# Designing a minibinder against a DUF7793 protein

A phenylalanine near the end of the target's first helix is the landmark of this site, and side chains from separate parts of the binder converge on it. The target is a DUF7793 domain-containing protein from Owenweeksia hongkongensis, possibly a single domain of it, and the binder is an 83-residue helical miniprotein. All structures and binding outcomes here are computed, not measured.

Target sequence: MSIFALLQLIDIFLMKEILTPKEQMKLLDSGILHCSITENAYLDVEDGRAIIEGVQAIYNGKKIPVFVDIRNAKGASSECRRLFQGKEIAKYQNACALLVDSPLTKLLGSFFLGLNKTEFPTRLFTNQNKALEWLKSYA

Starting binder: SSREYRESVRGVPVERLRAILRRLRFALRALRLYQRDPEAFYAQVSEQTRQNAQAMSRRELRAFIRMTEDGVAAVEAELARRA

Predicted complex (target, then binder):
């Protein structure tokens, strides 16, 4: 059996699951993908690729609005941020709401470089219910 | 076999080998989580993935883990050879 045959077995077994030590993702009944970043996680480019692969596995022909709770994240590399908001994930994602604990200070240094050139609407929220309500217009 | 794994990845670009290694390590972690703590696994996966897992016997699960461990080792060895 080749490595590629083993990968096929894994894909049949795990399907679209995104079990990472740094991200927890769950598709809500509303059609919104809920993502939480593990406390103090720093996301590198490989973590961004894992997210894209997971979104691709969930995609059923309709683009997905995504909620990301980044309040507990340490940050993400520039390459990872580019992947989150780039052209590839935009094939599968139509909006992003980011939950933050402070609207100004922590965002400018960690994530805003990526947000300036997003391929889809991206907004920052300090209230989870308002973020989910905004995303419903894209579901 | 480990030999077949090693032969199948010869000539594969390093970036793809690293992606393969990440996927194998993820799968191994997921299989070991299911073996160790099925309830924690169920909380993180879809209904279909839960059904896929429950369809495996304990013998099949152990074999899947071993195959995945051997796959990880083979890709790690190839990356080390190229380093």
């Amino acid at each position: 059996m080749s490595i590629f045959a083993l990968l096929q077995l894994i894909d049949i077994f795990l399907m679209k699951e995104i079990l990472t030590p740094k991200e927890q993702m769950k598709l809500l009944d509303s059609g919104i993908l809920h993502c939480s970043i593990t406390e103090n996680a720093y996301l590198d480019v490989e973590d961004g690729r894992a997210i894209i692969e997971g979104v691709q596995a969930i995609y059923n022909g309709k683009k997905i609005p995504v909620f990301v709770d980044i309040r507990n994240a340490k940050g993400a590399s520039s390459e990872c941020r580019r992947l989150f908001q780039g052209k590839e994930i935009a094939k599968y994602q139509n909006a992003c709401a980011l939950l933050v604990d402070s609207p100004l200070t922590k965002l400018l240094g960690s994530f805003f470089l990526g947000l300036n050139k997003t391929e889809f609407p991206t907004r920052l929220f300090t209230n989870q219910n308002k973020a989910l309500e905004w995303l419903k217009s894209y579901a | 076999s480990s030999r077949e794994y090693r032969e199948s990845v010869r000539g594969v670009p390093v970036e793809r080998l690293r992606a393969i290694l990440r996927r194998l390590r993820f799968a191994l972690r997921a299989l070991r989580l299911y073996q160790r703590d099925p309830e924690a696994f169920y909380a993180q996966v879809s209904e279909q993935t839960r059904q896929n897992a429950q369809a495996m016997s304990r013998r099949e699960l152990r074999a899947f883990i071993r195959m995945t461990e051997d796959g990880v080792a083979a890709v790690e060895a190839e990356l080390a050879r190229r380093a």

That phenylalanine is the target's F13. The hydrophobic I3, L6, L7 and I10 precede it along the helix, and a loop carrying E17, L19 and P21 follows. Every swap is made in the binder, and each trial is compared with the template, the best design so far.

## Helix 2 and its neighbours

Trial 1 combines F26Y and L31W, and is predicted to diminish binding. In the template, the binder's F26 lies against the target's L14, I18 and L19, while its L31 meets the target's F13. The variant cannot be placed reliably on the target. Both swaps add bulk at occupied spots, so crowding is plausible, but this trial cannot separate them.

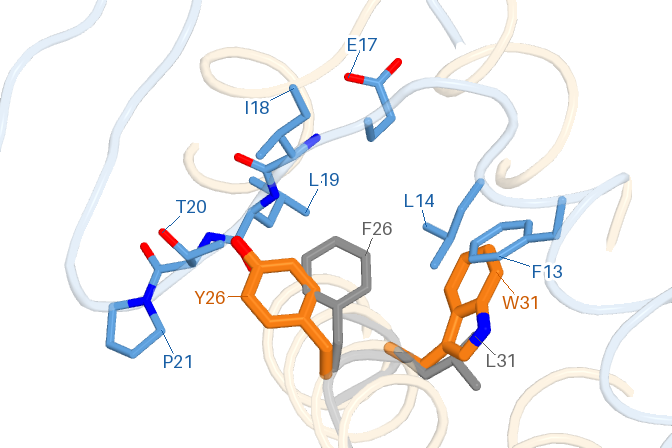
F26Y and L31W near the target's F13, L14, I18 and L19, with old side chains in gray, new ones in orange and target residues in blue. Each close-up shows one of several predicted models, with close polar atoms joined by dashes; only those that persist from model to model count as bonds in the text.

In trial 2, R22P is predicted to diminish binding. The binder's R22 has no lasting contact to lose, yet the variant finds no dependable position on the target. Proline lacks the backbone NH that a helix needs, so it probably distorts helix 2, which carries much of the interface.

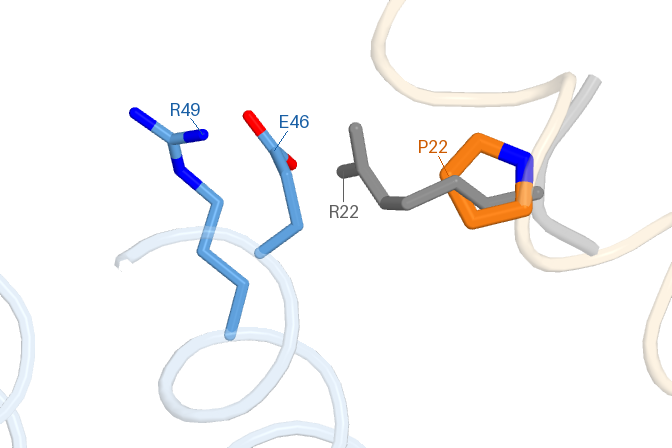
R22P near the target's E46 and R49.

Trial 3 pairs R23K with S46R, and the prediction is diminished binding, with the arrangement of the complex uncertain. The binder's R23 rests on the target's L7 and forms a salt bridge with D11, while its S46 hydrogen-bonds to the target's E17. Lysine keeps the charge but has a different reach, and arginine is far longer than serine. Either could upset a closely fitted polar contact.

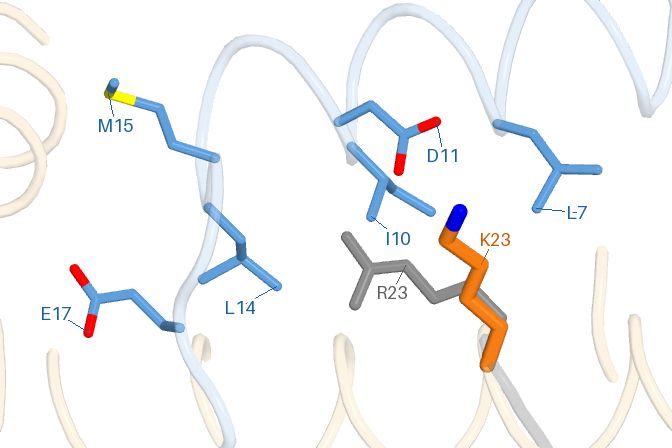
R23K near the target's L7, I10 and D11.

Together, E4Y and R22Y in trial 4 are predicted to diminish binding. The binder's E4, in helix 1, hydrogen-bonds to the backbone of the target's M1, whereas its R22 has no regular partner. No trustworthy complex emerges, and the old contacts do not reveal which tyrosine is responsible.

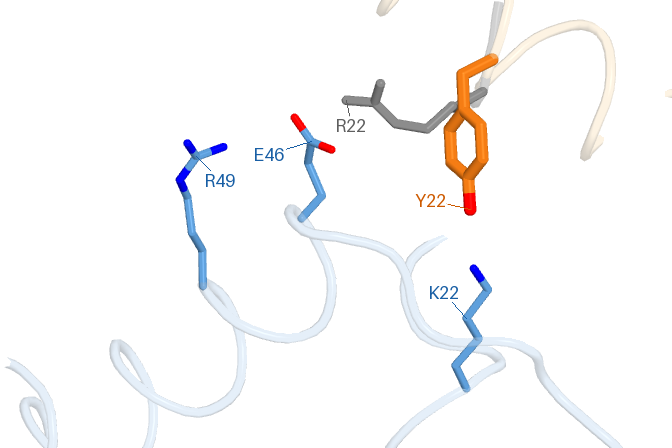
R22Y near the target's K22, E46 and R49.

Trial 5 makes R6E and V45R, which leave predicted binding about the same. Binder position 6 stays clear of the target with either charge. In the loop after helix 3, valine 45 touches the target's E17 and L19, and arginine keeps only L19, forming no salt bridge with the nearby glutamate. The binder's S8 gains the target's F4, while its N52 loses a hydrogen bond to the F13 backbone. The template stays.

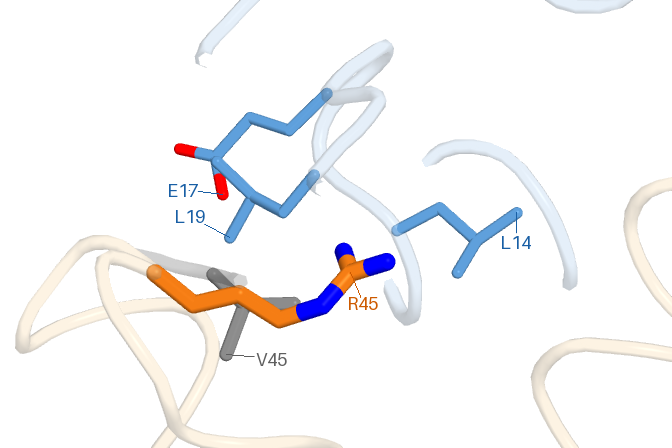
V45R near the target's L14, E17 and L19.

With E4V and L24W, trial 6 is predicted to diminish binding sharply, and the binder has no clear placement. Valine cannot make the side-chain hydrogen bond that the binder's E4 offers the target's M1. The binder's L24 fits against the target's L6 and L7, where tryptophan may be too large, though its effect is not isolated.

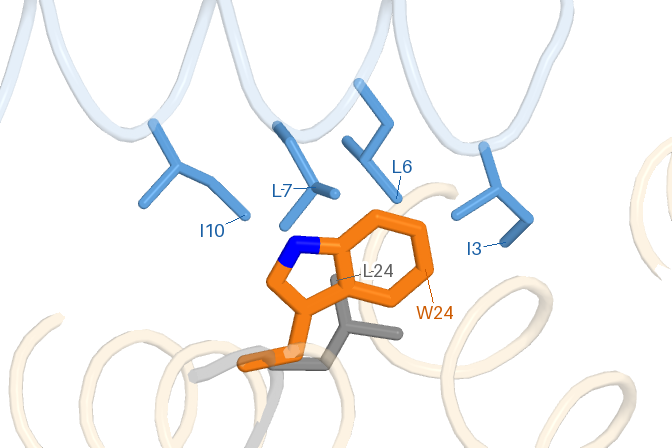
L24W near the target's I3, L6, L7 and I10.

Trial 7 tests F26Y alone, and predicted binding is essentially unchanged. The tyrosine keeps the target's I18 and L19, trades L14 for G54 and A57, and hydrogen-bonds to the L19 backbone. Since this swap is tolerated, L31W becomes the likelier cause of the loss in trial 1. The starting design remains the template.

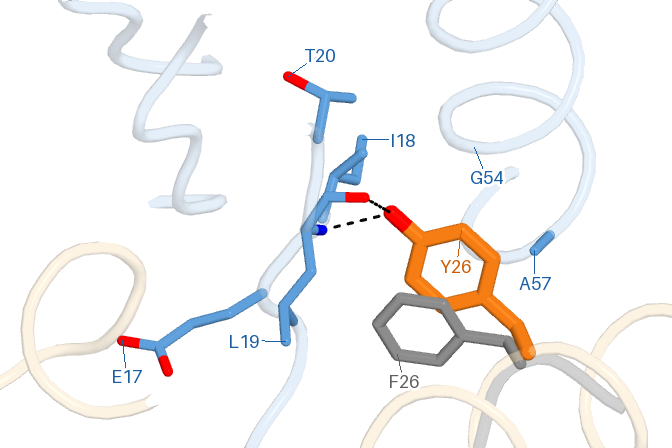
F26Y near the target's I18, L19, G54 and A57.

## The target's first helix and the loop beyond it

In trial 8, R29Y and T68Q are predicted to boost binding. The binder's R29 touches only the target's P21, whereas tyrosine spreads over L19, T20 and P21, as suits a flat ring beside a proline. In helix 5, threonine 68 only grazes the target's L6 and I10, and the longer glutamine settles against both. The binder's R22 also gains a salt bridge to the target's E53. Either swap may contribute, and both enter the template.

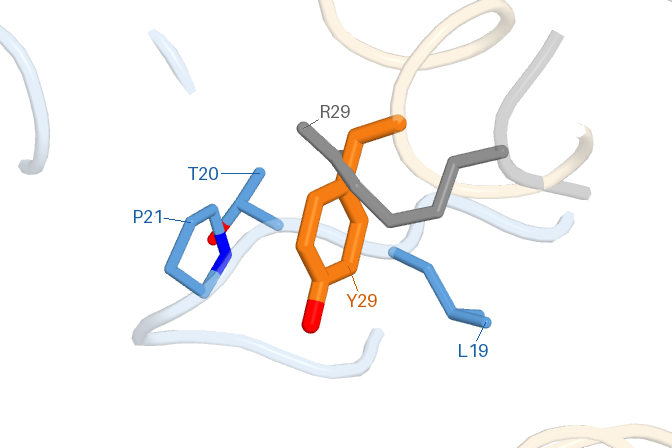
R29Y near the target's L19, T20 and P21.

Trial 9 brings in E4H and T49V, a pair predicted to boost binding. Histidine 4 loses the hydrogen bond to the target's M1 and only brushes that residue, so the bond appears dispensable. In helix 4, valine 49 gives up threonine's hydrogen bond to the target's E17 but lies against L14, M15 and E17. Replacing a hydroxyl with a methyl may suit these largely nonpolar neighbours. Both swaps are carried forward, with the credit undivided.

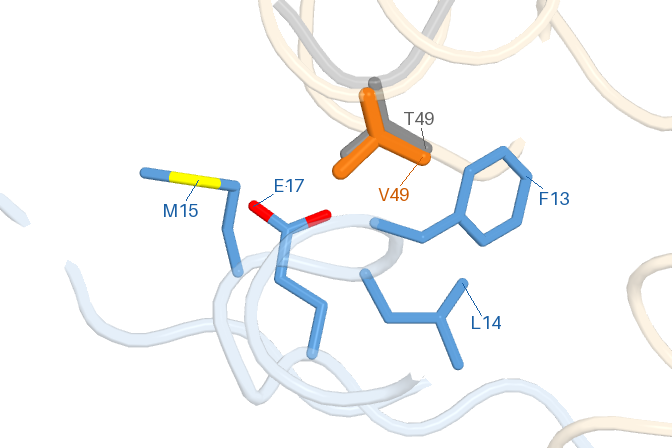
T49V near the target's L14, M15 and E17.

For L31F with A53R, in trial 10, the prediction is a boost in binding. Leucine 31 reaches only the target's F13, while phenylalanine spans I10, F13 and L14. The ring may fill this hydrophobic patch without the bulk of tryptophan. At binder position 53, arginine loses alanine's contact with F13 and finds no regular replacement. Meanwhile the binder's R22 exchanges its salt bridge for contacts with the target's Q56 and A57. The contacts point toward L31F without proving it, and the template takes both swaps.

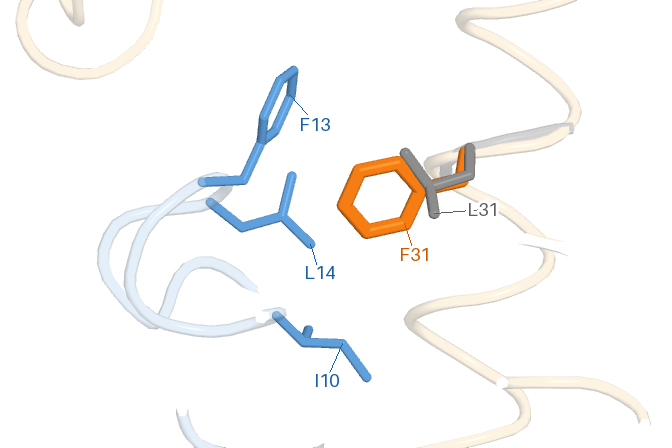
L31F near the target's I10, F13 and L14.

## The target's N-terminus and second helical patch

Y5R, alone in trial 11, is predicted to diminish binding greatly. The binder's Y5 covers the target's M1, S2, I3 and L6, and with arginine there the complex has no reliable arrangement. A flexible, charged chain is probably a poor substitute for a broad ring on this mostly nonpolar surface.

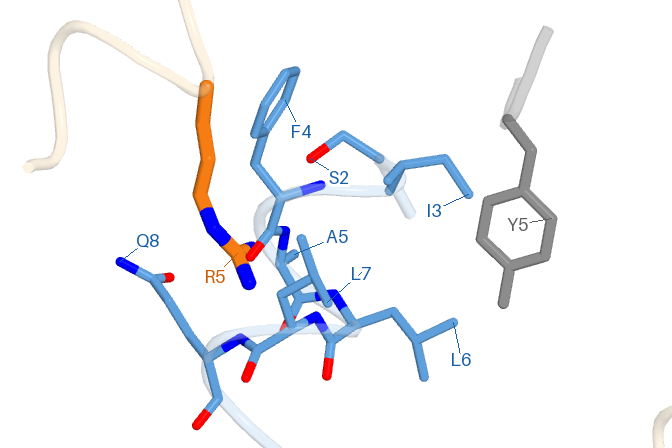
Y5R near the target's S2, I3 and L6.

Trial 12 combines Y5R with F26I and is predicted to diminish binding steeply, again leaving the binder's position unresolved. By now the binder's F26 bridges the target's I18 and T20 to a second helical patch at E53, G54 and A57. Isoleucine might not span that distance, but Y5R suffices for a large loss, so little can be concluded about F26I.

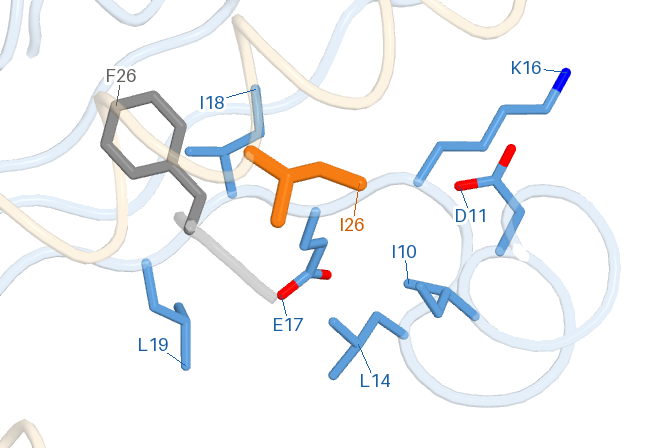
F26I near the target's L14, I18 and L19.

The single swap R22L in trial 13 is predicted to boost binding. Arginine 22 lies along the target's E53, Q56 and A57 and hydrogen-bonds to Q56. Leucine keeps those neighbours without the bond, and the binder's N52 also loses a hydrogen bond to the target's F13 backbone. The gain therefore does not come from added contacts. A compact, nonpolar side chain that favors a helix may simply be cheaper to bury here. L22 joins the template.

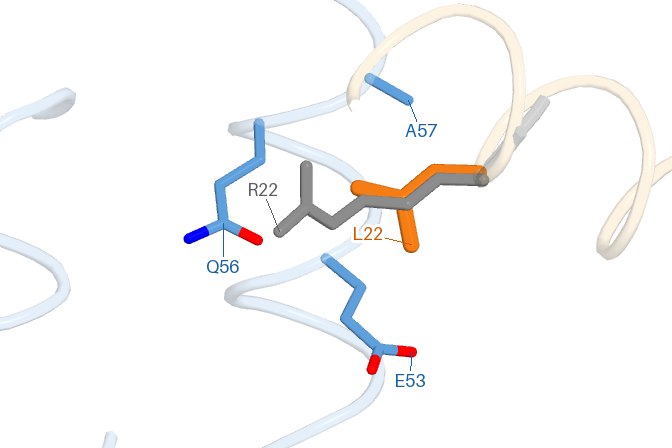
R22L near the target's E53, Q56 and A57.

## Around the target's D11 and F13

Trial 14 introduces R16N and R23M, and a large drop in binding is predicted, with no credible placement. The binder's R16 only skims the target's F4, but its R23 touches L7 and A57 and pairs with D11. Methionine cannot form that salt bridge, which is a likely cost. Asparagine, a poor helix former, may contribute too.

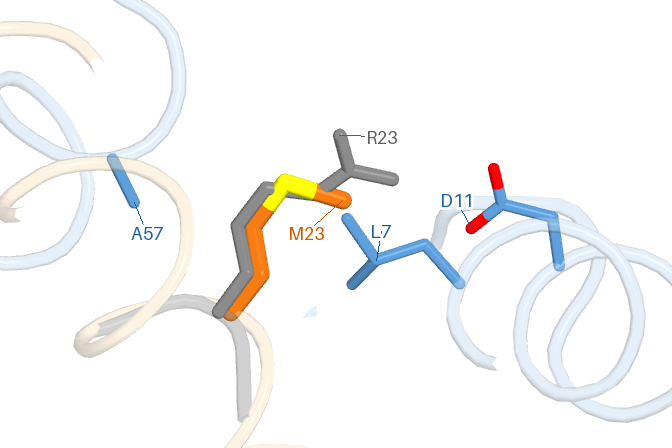
R23M near the target's L7, D11 and A57.

In trial 15, M56I is predicted to diminish binding severely. The binder's M56 reaches from a loop to the target's F13, and the isoleucine variant has no well-defined bound position. Both side chains are hydrophobic, so shape is the likely issue: methionine is long and can bend around a ring, while isoleucine branches next to the backbone.

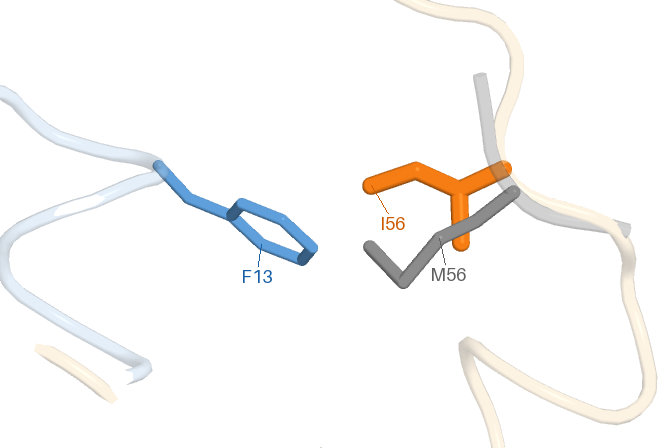
M56I near the target's F13.

F31G and V45Y, the swaps of trial 16, are predicted to diminish binding. Glycine gives up all the contacts that the binder's F31 makes with the target's I10, F13 and L14, and may also loosen helix 2. Tyrosine 45 keeps valine's contact with the target's L19 and adds E17. The emptied hydrophobic patch probably outweighs that addition, although neither swap is tested alone.

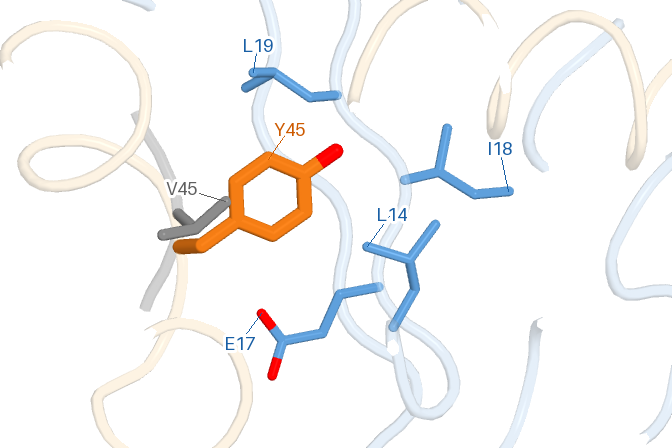
V45Y near the target's L14, E17 and L19.

Trial 17, with N52Q and M67E, is predicted to diminish binding by a wide margin. The binder's N52 hydrogen-bonds to the backbone of the target's I12 and touches M15, while the longer glutamine loses the bond and hardly reaches M15. The binder's M67 covers the target's M1 and L6, but glutamate retains only a glancing contact with L6. A misplaced amide and a charge beside hydrophobic residues could both be costly. Farther away, the binder's L22 also loses the target's Q56 and A57.

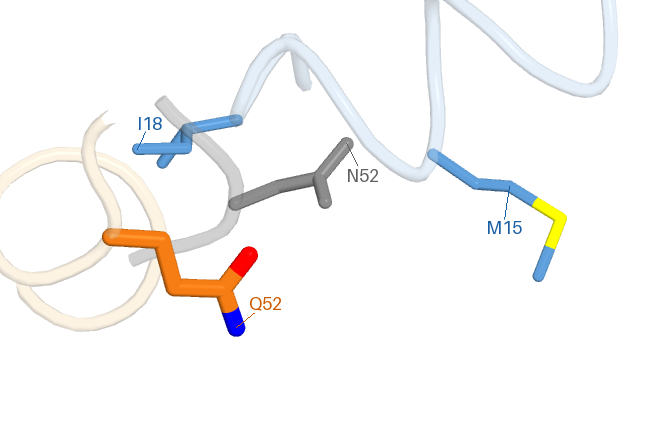
N52Q near the target's M15 and I18.

## The target's L6 and L7

Trial 18 makes R16K and L24K, which are predicted to diminish binding heavily and leave the complex ill-defined. The first swap keeps the charge at a position with only a faint contact to the target's F4. The second puts a charge where the binder's L24 meets the target's L6 and L7, making it the stronger suspect.

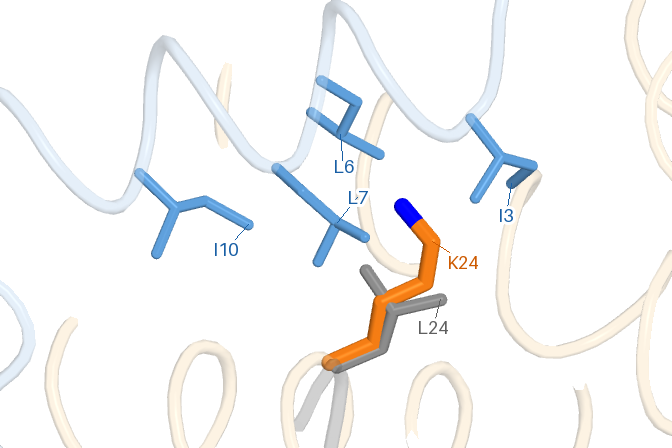
L24K near the target's I3, L6, L7 and I10.

In trial 19, L24F and Q54L are predicted to diminish binding substantially. Phenylalanine 24 keeps leucine's contacts with the target's L6 and L7 and adds I3 and I10. At binder position 54, leucine touches the target's F13, as glutamine does. However, the binder's Y5, S8 and N52 lose the target's M1, S2 and M15, respectively. The larger ring may push its neighbours away, which would also fit the tryptophan result, but Q54L cannot be excluded.

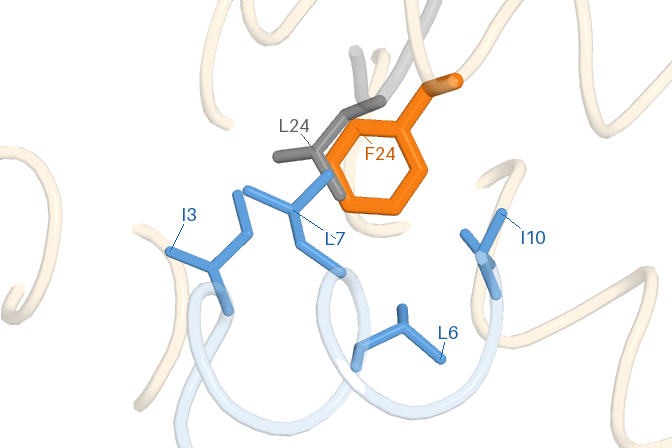
L24F near the target's I3, L6, L7 and I10.

## What this target wants from a binder

The best design is the template from trial 13, carrying E4H, R22L, R29Y, L31F, T49V, A53R and T68Q. It is predicted to bind far better than the starting design, and its interface is modelled with confidence.

Final binder: SSRHYRESVRGVPVERLRAILLRLRFALYAFRLYQRDPEAFYAQVSEQVRQNRQAMSRRELRAFIRMQEDGVAAVEAELARRA

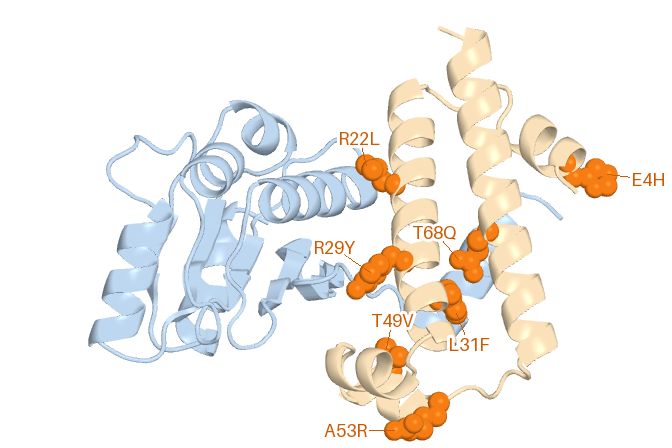
The final complex, with the target in pale blue, the binder in pale orange and side chains that differ from the start as orange spheres.

The predictions favor closely fitted hydrophobic cover along the target's first helix. On the binder, that means the Y5 ring over the target's N-terminus, leucine at 24 against L6 and L7, methionine at 67 beside M1 and L6, and phenylalanine at 31 with methionine at 56 around F13. The binder's Q68 adds contact with the target's I10.

Beyond that helix, the predictions favor aromatic rings at binder positions 26 and 29 along the target's I18 to P21 loop, valine at 49 beside M15, and leucine at 22 against E53, Q56 and A57. The polar contacts that appear worth keeping join the binder's R23 to the target's D11, its S46 to E17, and its N52 to the I12 backbone.

The predictions disfavor proline in helix 2, charged residues at binder positions 5, 24 and 67, larger rings at 24, tryptophan or glycine at 31, and isoleucine at 56. Only Y5R, R22L, R22P, F26Y and M56I are tested singly, so the other preferences are inferred from paired swaps and their contacts.